Designing a nanobody against a GntR C-terminal domain-containing protein

Our target was a GntR C-terminal domain-containing protein from Phyllobacteriaceae, and the sequence used may represent a single domain of it. The site was mostly helical, with hydrophobic side chains lying beside acidic and other polar ones. The binder was a nanobody of 118 residues. All the structures and binding effects here came from computation, and none was measured.

The target sequence was: MSMTRIMQAVAASQGSSDLFVLLRRLMDAGPTDTLLVRQIIEPQAAAAAVSNGNGADIEAIRAAHEKALNAATLHDFEHWDAVLHRSIFAATRNELLINLQDVLAAIREKPSWLRIKNKVITRAVQQKYTREHGAIVEAIAARNAQAAHDAMKLHLQSVTLDMFPQ

The starting nanobody was: QVQLVQSGGGLVQAGGSLRLSCAASVRTLSVYVLGWYRQAPGKQRELVADIAFFNLTNYADSGKGRFTISRDNAKNTVYLQMNRLKPEDTAVYYCHAANFFDEDEEAWGQGTQVTVSS

Computed backbone of the complex, before any changes:
């Protein structure tokens, strides 16, 4: 069944066709604009996760990081990386932030974005990101909002330099 | 290629409950429109429920109020909770996934039999 037929069925049922059109327009964002938005919101979301998250939220973040550490393939690493970032946003307890993260995650699943990641993300880069994620997770577990903000900011700067070397 | 593996079907008496599960081999489950369909003998396959972005759900009238679709993005799994089952719910149930970004990427699960005895 093609996506067009599925989208038509969803649109007819709940008047959500305008929502899908909007989502498609947002998902046309390029990698540079996407990384800029991530740099604006994700360090603040990490700090908010410290303030608003409970113990179960912290354990979900820690578990996603541990799974990413143990990933045997790039595909599995990318899955647990996505779960890690979503778990941090879930710990903010803010549904708007969680929905915005889902849009950002969806943009990063586009074929054009995946082609760039496949060229950039070597095993060495994966190990570097794993260490950077560890700093974020430790800051959140220690309930240190400033350290969580700064660790996420540094991680996203590292990702930006890897994807767009000067 | 997405692969979908189903579990949780079986025989249940009318009024009972079942939970169907469908595990997907994907990086990010949230980018898919996920659905449950059913097909009774001699009938066309029909939508039961689906779930999309922002947990937007849609339910066929036959199961509305009795069936709940949900998903767990960390486990890459979509569920159908079926309560107050009726003999008319007897069918093979299929999970379905369609990628929002890749209009040709879709997959069906292998099917699981649900039998509701009177």
């Amino acid at each position: 069944m093609s996506m067009t037929r599925i989208m038509q069925a969803v649109a007819a049922s709940q008047g959500s066709s305008d929502l899908f059109v909007l989502l498609r327009r947002l998902m046309d964002a390029g990698p540079t604009d996407t990384l800029l938005v991530r740099q604006i919101i994700e360090p603040q979301a990490a700090a908010a996760a410290v303030s608003n998250g409970n113990g179960a939220d912290i354990e979900a973040i820690r578990a996603a990081h541990e799974k990413a550490l143990n990933a045997a393939t790039l595909h599995d690493f990318e899955h647990w990386d996505a779960v890690l970032h979503r778990s941090i946003f879930a710990a903010t307890r803010n549904e708007l932030l969680i929905n915005l993260q889902d849009v950002l995650a969806a943009i990063r699943e586009k074929p054009s974005w995946l082609r760039i990641k496949n060229k950039v993300i070597t095993r060495a880069v994966q190990q570097k990101y794993t260490r950077e994620h560890g700093a974020i997770v430790e800051a959140i577990a220690a309930r240190n909002a400033q350290a969580a903000h700064d660790a996420m900011k540094l991680h996203l700067q590292s990702v930006t330099l890897d994807m767009f070397p000067q | 290629q997405v692969q979908l593996v189903q579990s949780g079907g079986g025989l249940v008496q009318a009024g009972g409950s079942l939970r169907l599960s469908c595990a997907a081999s994907v990086r990010t489950l949230s980018v898919y429109v996920l659905g449950w369909y059913r097909q009774a003998p001699g009938k066309q396959r029909e939508l039961v429920a689906d779930i999309a972005f922002f947990n937007l759900t849609n339910y066929a009238d036959s199961g509305k109020g009795r069936f709940t679709i949900s998903r767990d993005n960390a486990k890459n799994t979509v569920y159908l909770q079926m309560n107050r089952l009726k003999p008319e719910d007897t069918a093979v149930y299929y999970c379905h996934a369609a990628n929002f970004f890749d209009e040709d990427e879709e997959a069906w699960g292998q099917g699981t039999q649900v039998t509701v005895s009177s």

I number both chains sequentially, without an antibody numbering scheme. In the starting model, the nanobody's CDR1 loop lay against target residues including His75, Glu78 and Glu109. Phenylalanines in CDR2 and CDR3 met a hydrophobic patch around the target's Leu23, and CDR3 also reached the target's N-terminus. A script chose the mutations, and each trial was built on and compared with the best design so far, which I call the incumbent.

The first trial was V26P/N58S, and with it the binder was predicted to hold the target far less firmly. Val26 in CDR1 had only grazed the target's His75 and His79, as Asn58 in CDR2 had its Ser13 and Gln14. The variant could not be placed reliably on the target, and such faint contacts do not explain why. Proline restricts the backbone and may have distorted CDR1, but the two mutations were not separated.

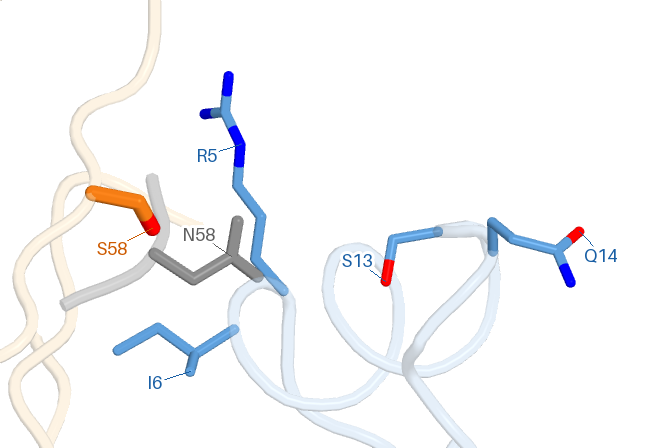
N58S is shown with target Arg5, Ile6, Ser13 and Gln14, with the old side chain in gray, the new one in orange and target residues in blue. Only one of the repeated predictions is pictured each time, with dashes for its possible hydrogen bonds; some don't hold up in repeat predictions, and the text doesn't count them.

Next came V31R/A52V, which, according to the prediction, made the binder much worse at holding the target. Val31 in CDR1 had rested against target Ala106 and Glu109, while Ala52 in CDR2 had no consistent partner. An arginine near a glutamate might have formed a salt bridge, yet no dependable binding arrangement emerged. Both mutations added bulk, so crowding was one possible cause.

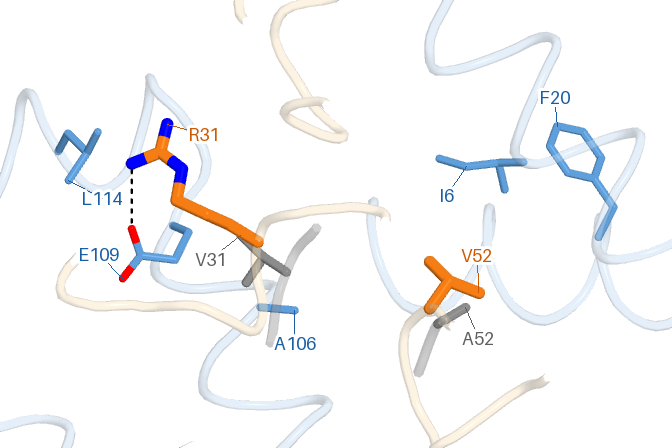
V31R/A52V is shown with target Ile6, Phe20, Ala106, Glu109 and Leu114.

With R27N/F101L, the modelled binder appeared to bind less tightly. Arg27 in CDR1 had lain against the target's His75 and Glu78, with a backbone hydrogen bond to His79 and a salt bridge to Glu109. Phe101 in CDR3 had covered target Met27 and Ala106. The variant's position was uncertain, but asparagine lacks arginine's charge and reach, and leucine offers less surface than phenylalanine, so either could have contributed.

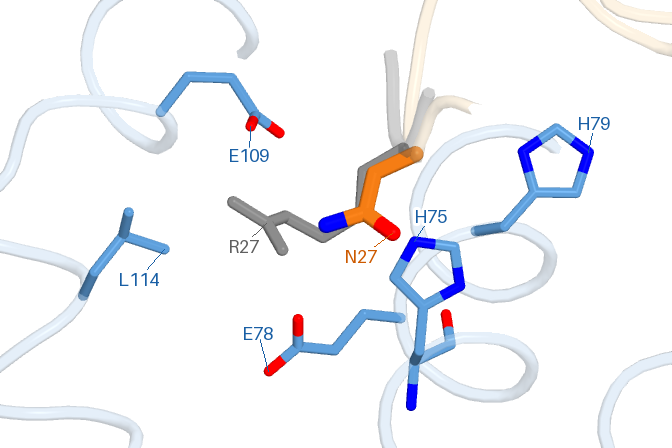
R27N is shown with target His75, Glu78, His79, Glu109 and Leu114.

Following R27L/N58Y, predicted affinity decreased relative to the incumbent. Leucine at binder position 27 kept some hydrocarbon surface but could not pair with target Glu109, and tyrosine put a large ring at position 58, which had only brushed target Ser13 and Gln14. Again the model settled on no trustworthy complex, so there were no new contacts to read.

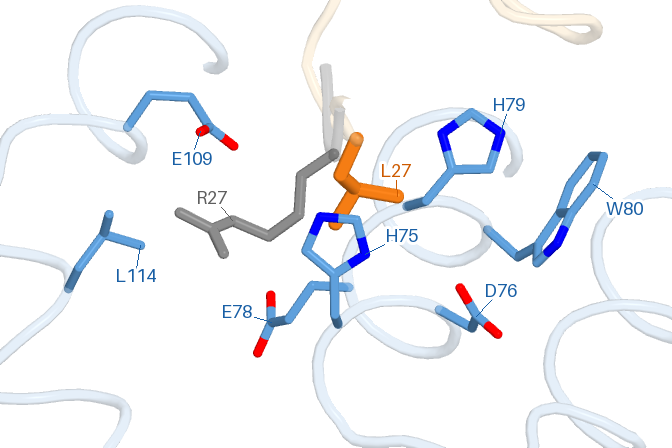
R27L is shown with the variant laid onto the earlier design's pose, among target His75, Glu78, His79, Trp80 and Glu109.

Under F54I/E106W, interaction with the target was predicted to be strongly disfavoured. Phe54 in CDR2 had sat among the target's Leu19, Leu23, Asn99 and Val103, and Glu106 in CDR3 had hydrogen-bonded to the backbone of target Met1. One mutation traded a flat ring for a branched side chain, and the other traded an acid for a bulky aromatic. With no reliable placement, I could not assign the loss to either.

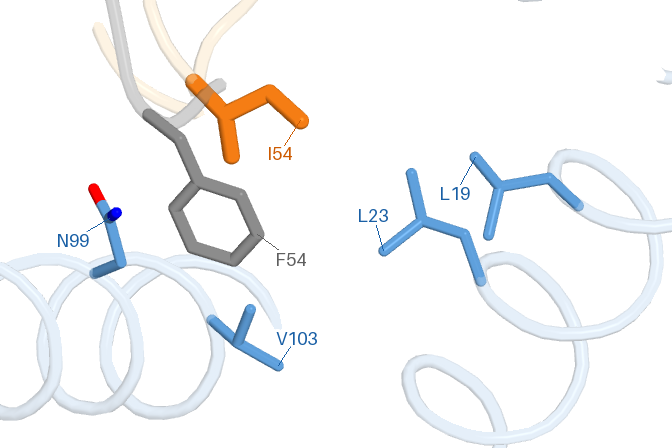
F54I is shown with target Leu19, Leu23, Asn99 and Val103.

With R27G alone, the binder was predicted to hold the target far less firmly. Glycine removed the whole side chain that had reached target His75, Glu78 and Glu109, and the complex became ill defined. Here the loss belonged to one position. Every replacement of the binder's Arg27 had been part of a losing trial, which suggested that a long, positive side chain suited this acidic region. Glycine may also have loosened the loop.

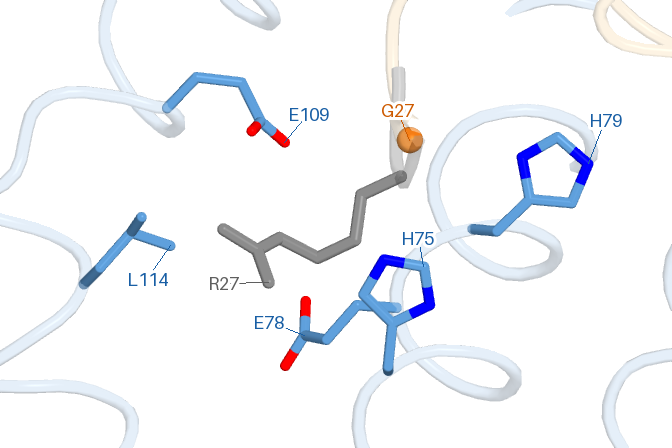
R27G is shown with the variant laid onto the earlier design's pose, beside target His75, Glu78, His79, Glu109 and Leu114.

According to the prediction, F54L/N99D made the binder worse at holding the target. Leucine replaced the CDR2 ring that had met target Leu19, Leu23 and Val103, while the binder's Asn99, in glancing contact with target Met3, became an acid. The model offered no convincing orientation. The cost could have come from the smaller side chain, from extra negative charge in an already acidic CDR3, or from both.

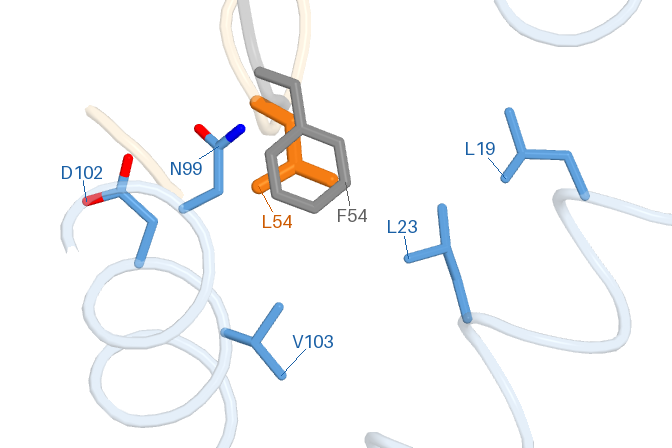
F54L is shown with target Leu19, Leu23, Asn99, Asp102 and Val103.

Following N99F/F101W, predicted affinity increased over the incumbent. The binder's position 99, formerly at the edge of target Met3, now laid a phenylalanine against target Glu109. Its Trp101 kept the contact with target Met27 and reached Lys110. Glutamate and lysine have hydrocarbon stems beneath their charged tips, and broad rings probably made use of that surface, although neither mutation was tested alone.

The whole nanobody also shifted. Its Val31 met target Ala105 and its framework Ala74 met target Trp80, while its Phe53 left target Leu23 and its Arg71 approached the similarly charged target Arg86. Both mutations were carried forward in the new incumbent.

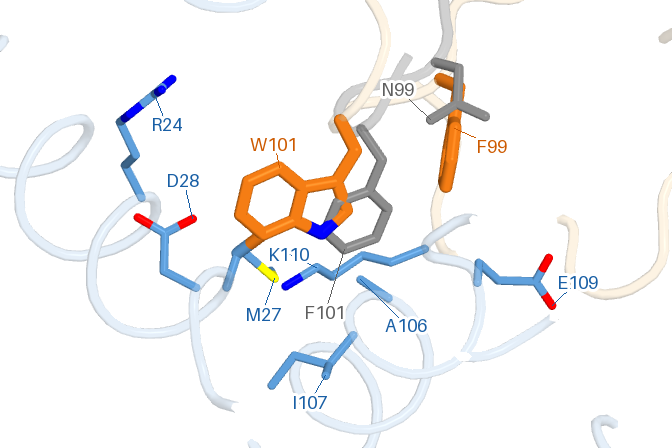
N99F/F101W is shown with target Met27, Ala106, Ile107, Glu109 and Lys110.

Under S30R, the computed interaction was heavily disfavoured. Ser30 in CDR1 had been in marginal contact with the target's Arg86 and Asp102, and the variant had no well-defined place on the target. Arginine might have paired with that aspartate, but I suspect it was too large for the space, or was repelled by the target's own arginine.

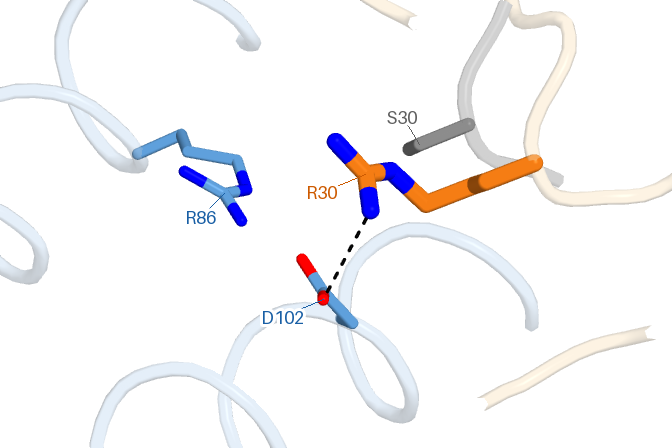
S30R is shown with target Arg86 and Asp102.

With V31A/F100I, the binder was predicted to hold the target more firmly. Both side chains became smaller and touched less. The binder's Val31 had met target Ala105, Ala106 and Glu109, whereas alanine kept only Glu109. Its Phe100 had met target Ile6, Phe20, Leu23 and Met27, whereas isoleucine kept only Ile6.

The explanation may have lain in another shift of the nanobody. Its Ser30 gained a hydrogen bond to target Asp102, and its Val26 a backbone hydrogen bond to target His79, though its Thr28 lost a hydrogen bond to target Glu109 and its Phe54 left target Leu23. Smaller side chains perhaps let the loops settle better. The pair joined the incumbent.

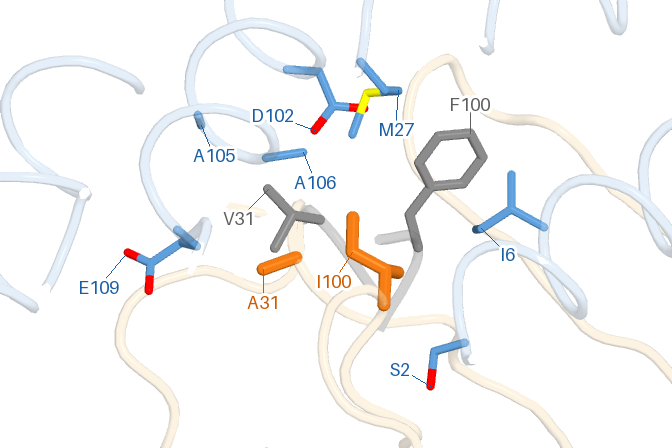
V31A/F100I is shown with target Ile6, Met27, Asp102, Ala105, Ala106 and Glu109.

With F54L, now on its own, the modelled binder appeared to bind more tightly. Like the phenylalanine, leucine lay against target Asn99 and Val103 and made a backbone hydrogen bond with target Asp102. Elsewhere the binder's Arg27 reached target Leu114 and its Asn58 reached target Ala12, while hydrogen bonds from its Val26 and Asn73 were lost.

These exchanges did not clearly explain the gain. Recall that the same mutation had lost when paired with N99D in the starting design. Either that partner had been responsible, or the ring had become dispensable once it left target Leu23. F54L was carried forward.

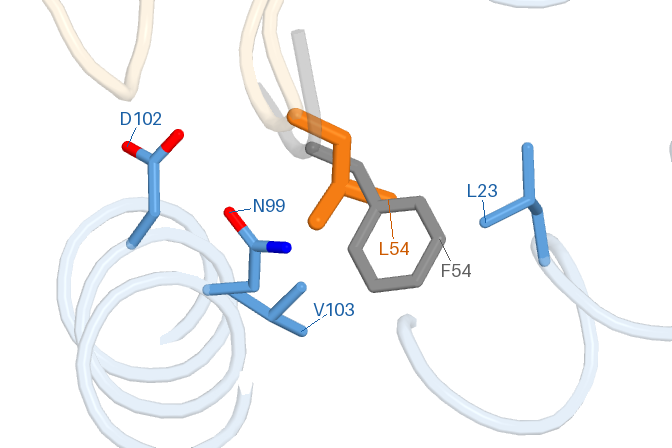
F54L is shown with target Leu23, Asn99, Asp102 and Val103.

Following T28I/A52F, predicted affinity fell sharply against the incumbent. Thr28 in CDR1 had leaned on target Glu109, and isoleucine found no lasting contact. The new Phe52 reached target Ala9, but the nanobody moved, and its Arg27 lost the salt bridge to target Glu78, the backbone hydrogen bond to His79 and the contact with Leu114. The added hydrophobic contacts apparently did not compensate for disturbing that arginine.

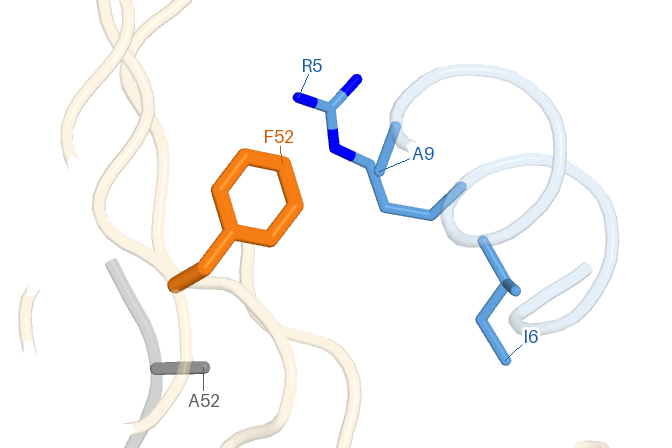
A52F is shown with target Arg5, Ile6 and Ala9.

Under L29S/E103D, binding was predicted to be strongly disfavoured. Leu29 in CDR1 had made no regular contact with the target, and Glu103 in CDR3 had only skimmed target Ser2. The variant could not be positioned with confidence, and the old contacts gave no reason for so large a loss.

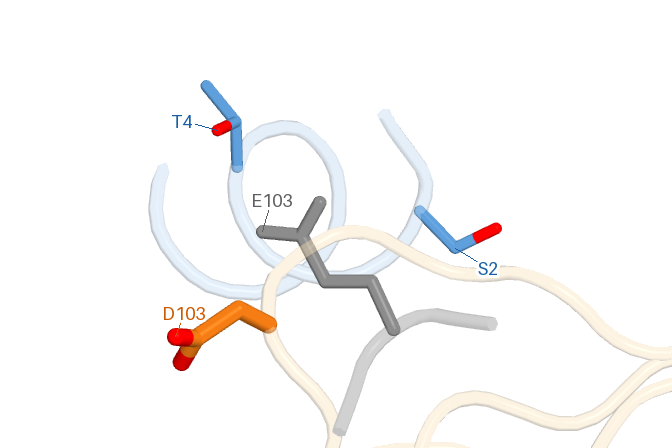
E103D is shown with target Ser2 and Thr4.

With L29S alone, the binder was predicted to hold the target much less firmly. The serine actually gained a hydrogen bond to target Glu109, as did the neighbouring Ser30. However, the nanobody shifted, and its Arg27 again lost its links to target Glu78, His79 and Leu114. This mutation was therefore sufficient for a large loss. I inferred that the leucine supported CDR1 from within, holding other residues where they could meet the target.

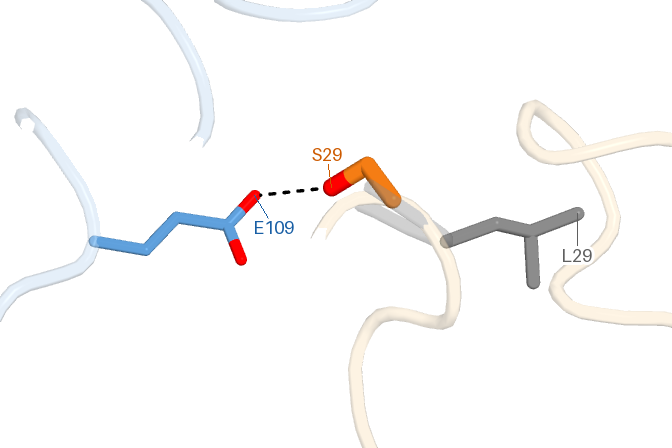
L29S is shown with target Glu109.

According to the prediction, S30P/A52F made the binder far worse at holding the target. Proline at binder position 30 touched target Asp102 but lacked the hydrogen bond that serine had made, and Phe52, like the alanine before it, found no stable partner. The binder's Leu54 also lost its backbone hydrogen bond with Asp102, and its Arg27 lost the salt bridge to target Glu78. Every trial that enlarged Ala52 had fared badly, though always with a second mutation present.

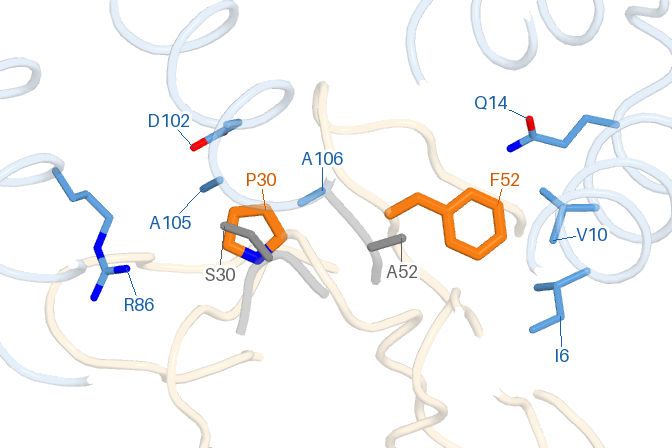
S30P/A52F is shown with target Ile6, Val10, Arg86, Asp102, Ala105 and Ala106.

With V33F, the modelled binder appeared to bind less tightly. Val33 in CDR1 had rested on target Arg5. The phenylalanine met target Ile6 instead, and the binder's Ile100 lost its own contact with that residue, so the ring seemed merely to displace a neighbour. The binder's Arg27 also came near target Lys117, which may have added repulsion.

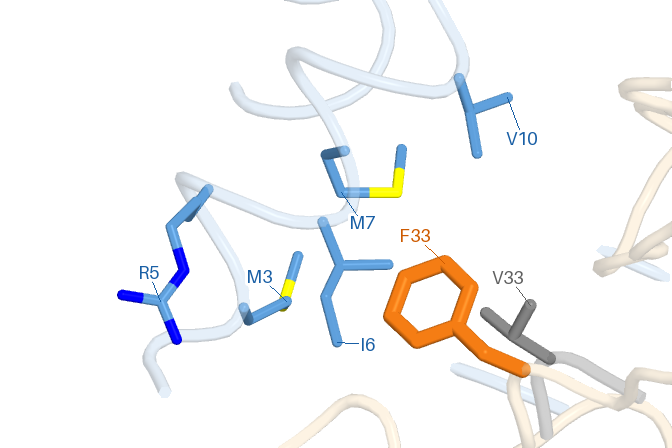
V33F is shown with target Met3, Arg5, Ile6, Met7 and Val10.

Following S30P/E103D, computed affinity decreased relative to the incumbent. The binder's Pro30 sat against target Asp102, Ala105 and Ala106, again without serine's hydrogen bond, and its Arg27 lost touch with target Leu114. Its Asp103 formed new hydrogen bonds with target Met1 and Ser2, but these evidently did not make up the difference.

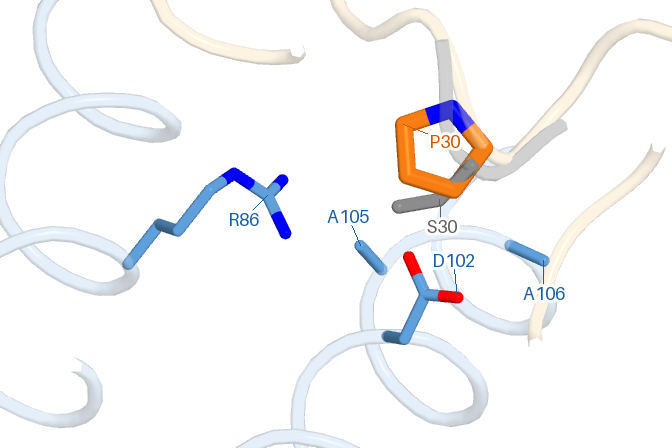
S30P is shown with target Arg86, Asp102, Ala105 and Ala106.

Under E103D alone, the predicted interaction was essentially unaffected, and the incumbent stayed. Aspartate hydrogen-bonded to target Ser2, which glutamate had scarcely reached, while the binder's Asn58 lost contact with target Ala12. A bond to a chain end, probably mobile and exposed to water, may be worth little. This result also pointed to proline as the likely cause of the previous trial's loss.

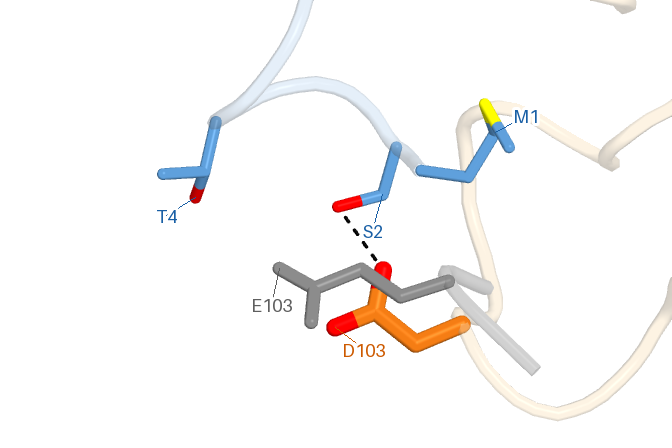
E103D is shown with target Met1, Ser2 and Thr4.

The best design overall thus carried V31A/F54L/N99F/F100I/F101W. It was predicted to bind far better than the starting nanobody, and its interface was modelled with confidence.

Its sequence was: QVQLVQSGGGLVQAGGSLRLSCAASVRTLSAYVLGWYRQAPGKQRELVADIAFLNLTNYADSGKGRFTISRDNAKNTVYLQMNRLKPEDTAVYYCHAAFIWDEDEEAWGQGTQVTVSS

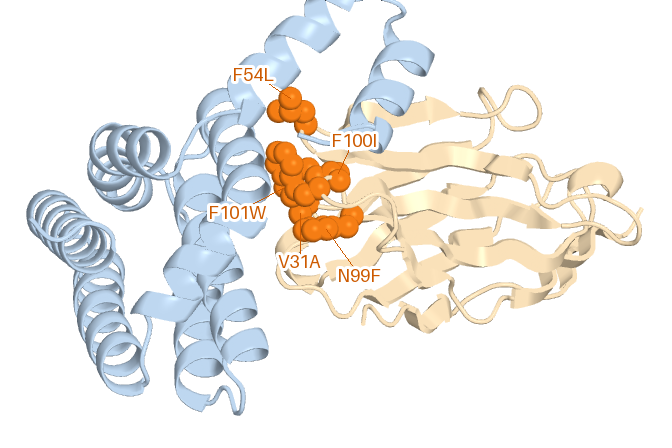
The whole final complex is shown with the target in pale blue, the binder in pale orange and the side chains that differ from the start as orange spheres.

So what did this target want from a binder? In CDR1, the predictions favoured a long, positive Arg27 pairing with target Glu78 and Glu109, a small hydrogen-bonding Ser30 facing target Asp102, and a hydrophobic Leu29 that probably supported the loop. In CDR2, the favoured design set Phe53 against target Ile6, Met27 and Val103, and did better with leucine than phenylalanine at position 54, beside target Asn99 and Val103.

In CDR3, the predictions favoured the aromatic pair Phe99 and Trp101, the former on target Glu109 and the latter spanning target Met3, Met27 and the stretch from Ala106 to Pro111. They also favoured the smaller Ala31 and Ile100, again as a pair. Salt bridges from the binder's Arg71 to target Asp102 and from its Glu106 to target Arg5 added to the interface, though neither was tested in isolation.

The predictions argued against replacing the binder's Arg27, putting serine at position 29, placing arginine or proline at 30, or adding bulk at 33 and, less certainly, at 52. Above all, they favoured keeping CDR1 seated against the target's acidic residues over collecting extra contacts at its expense.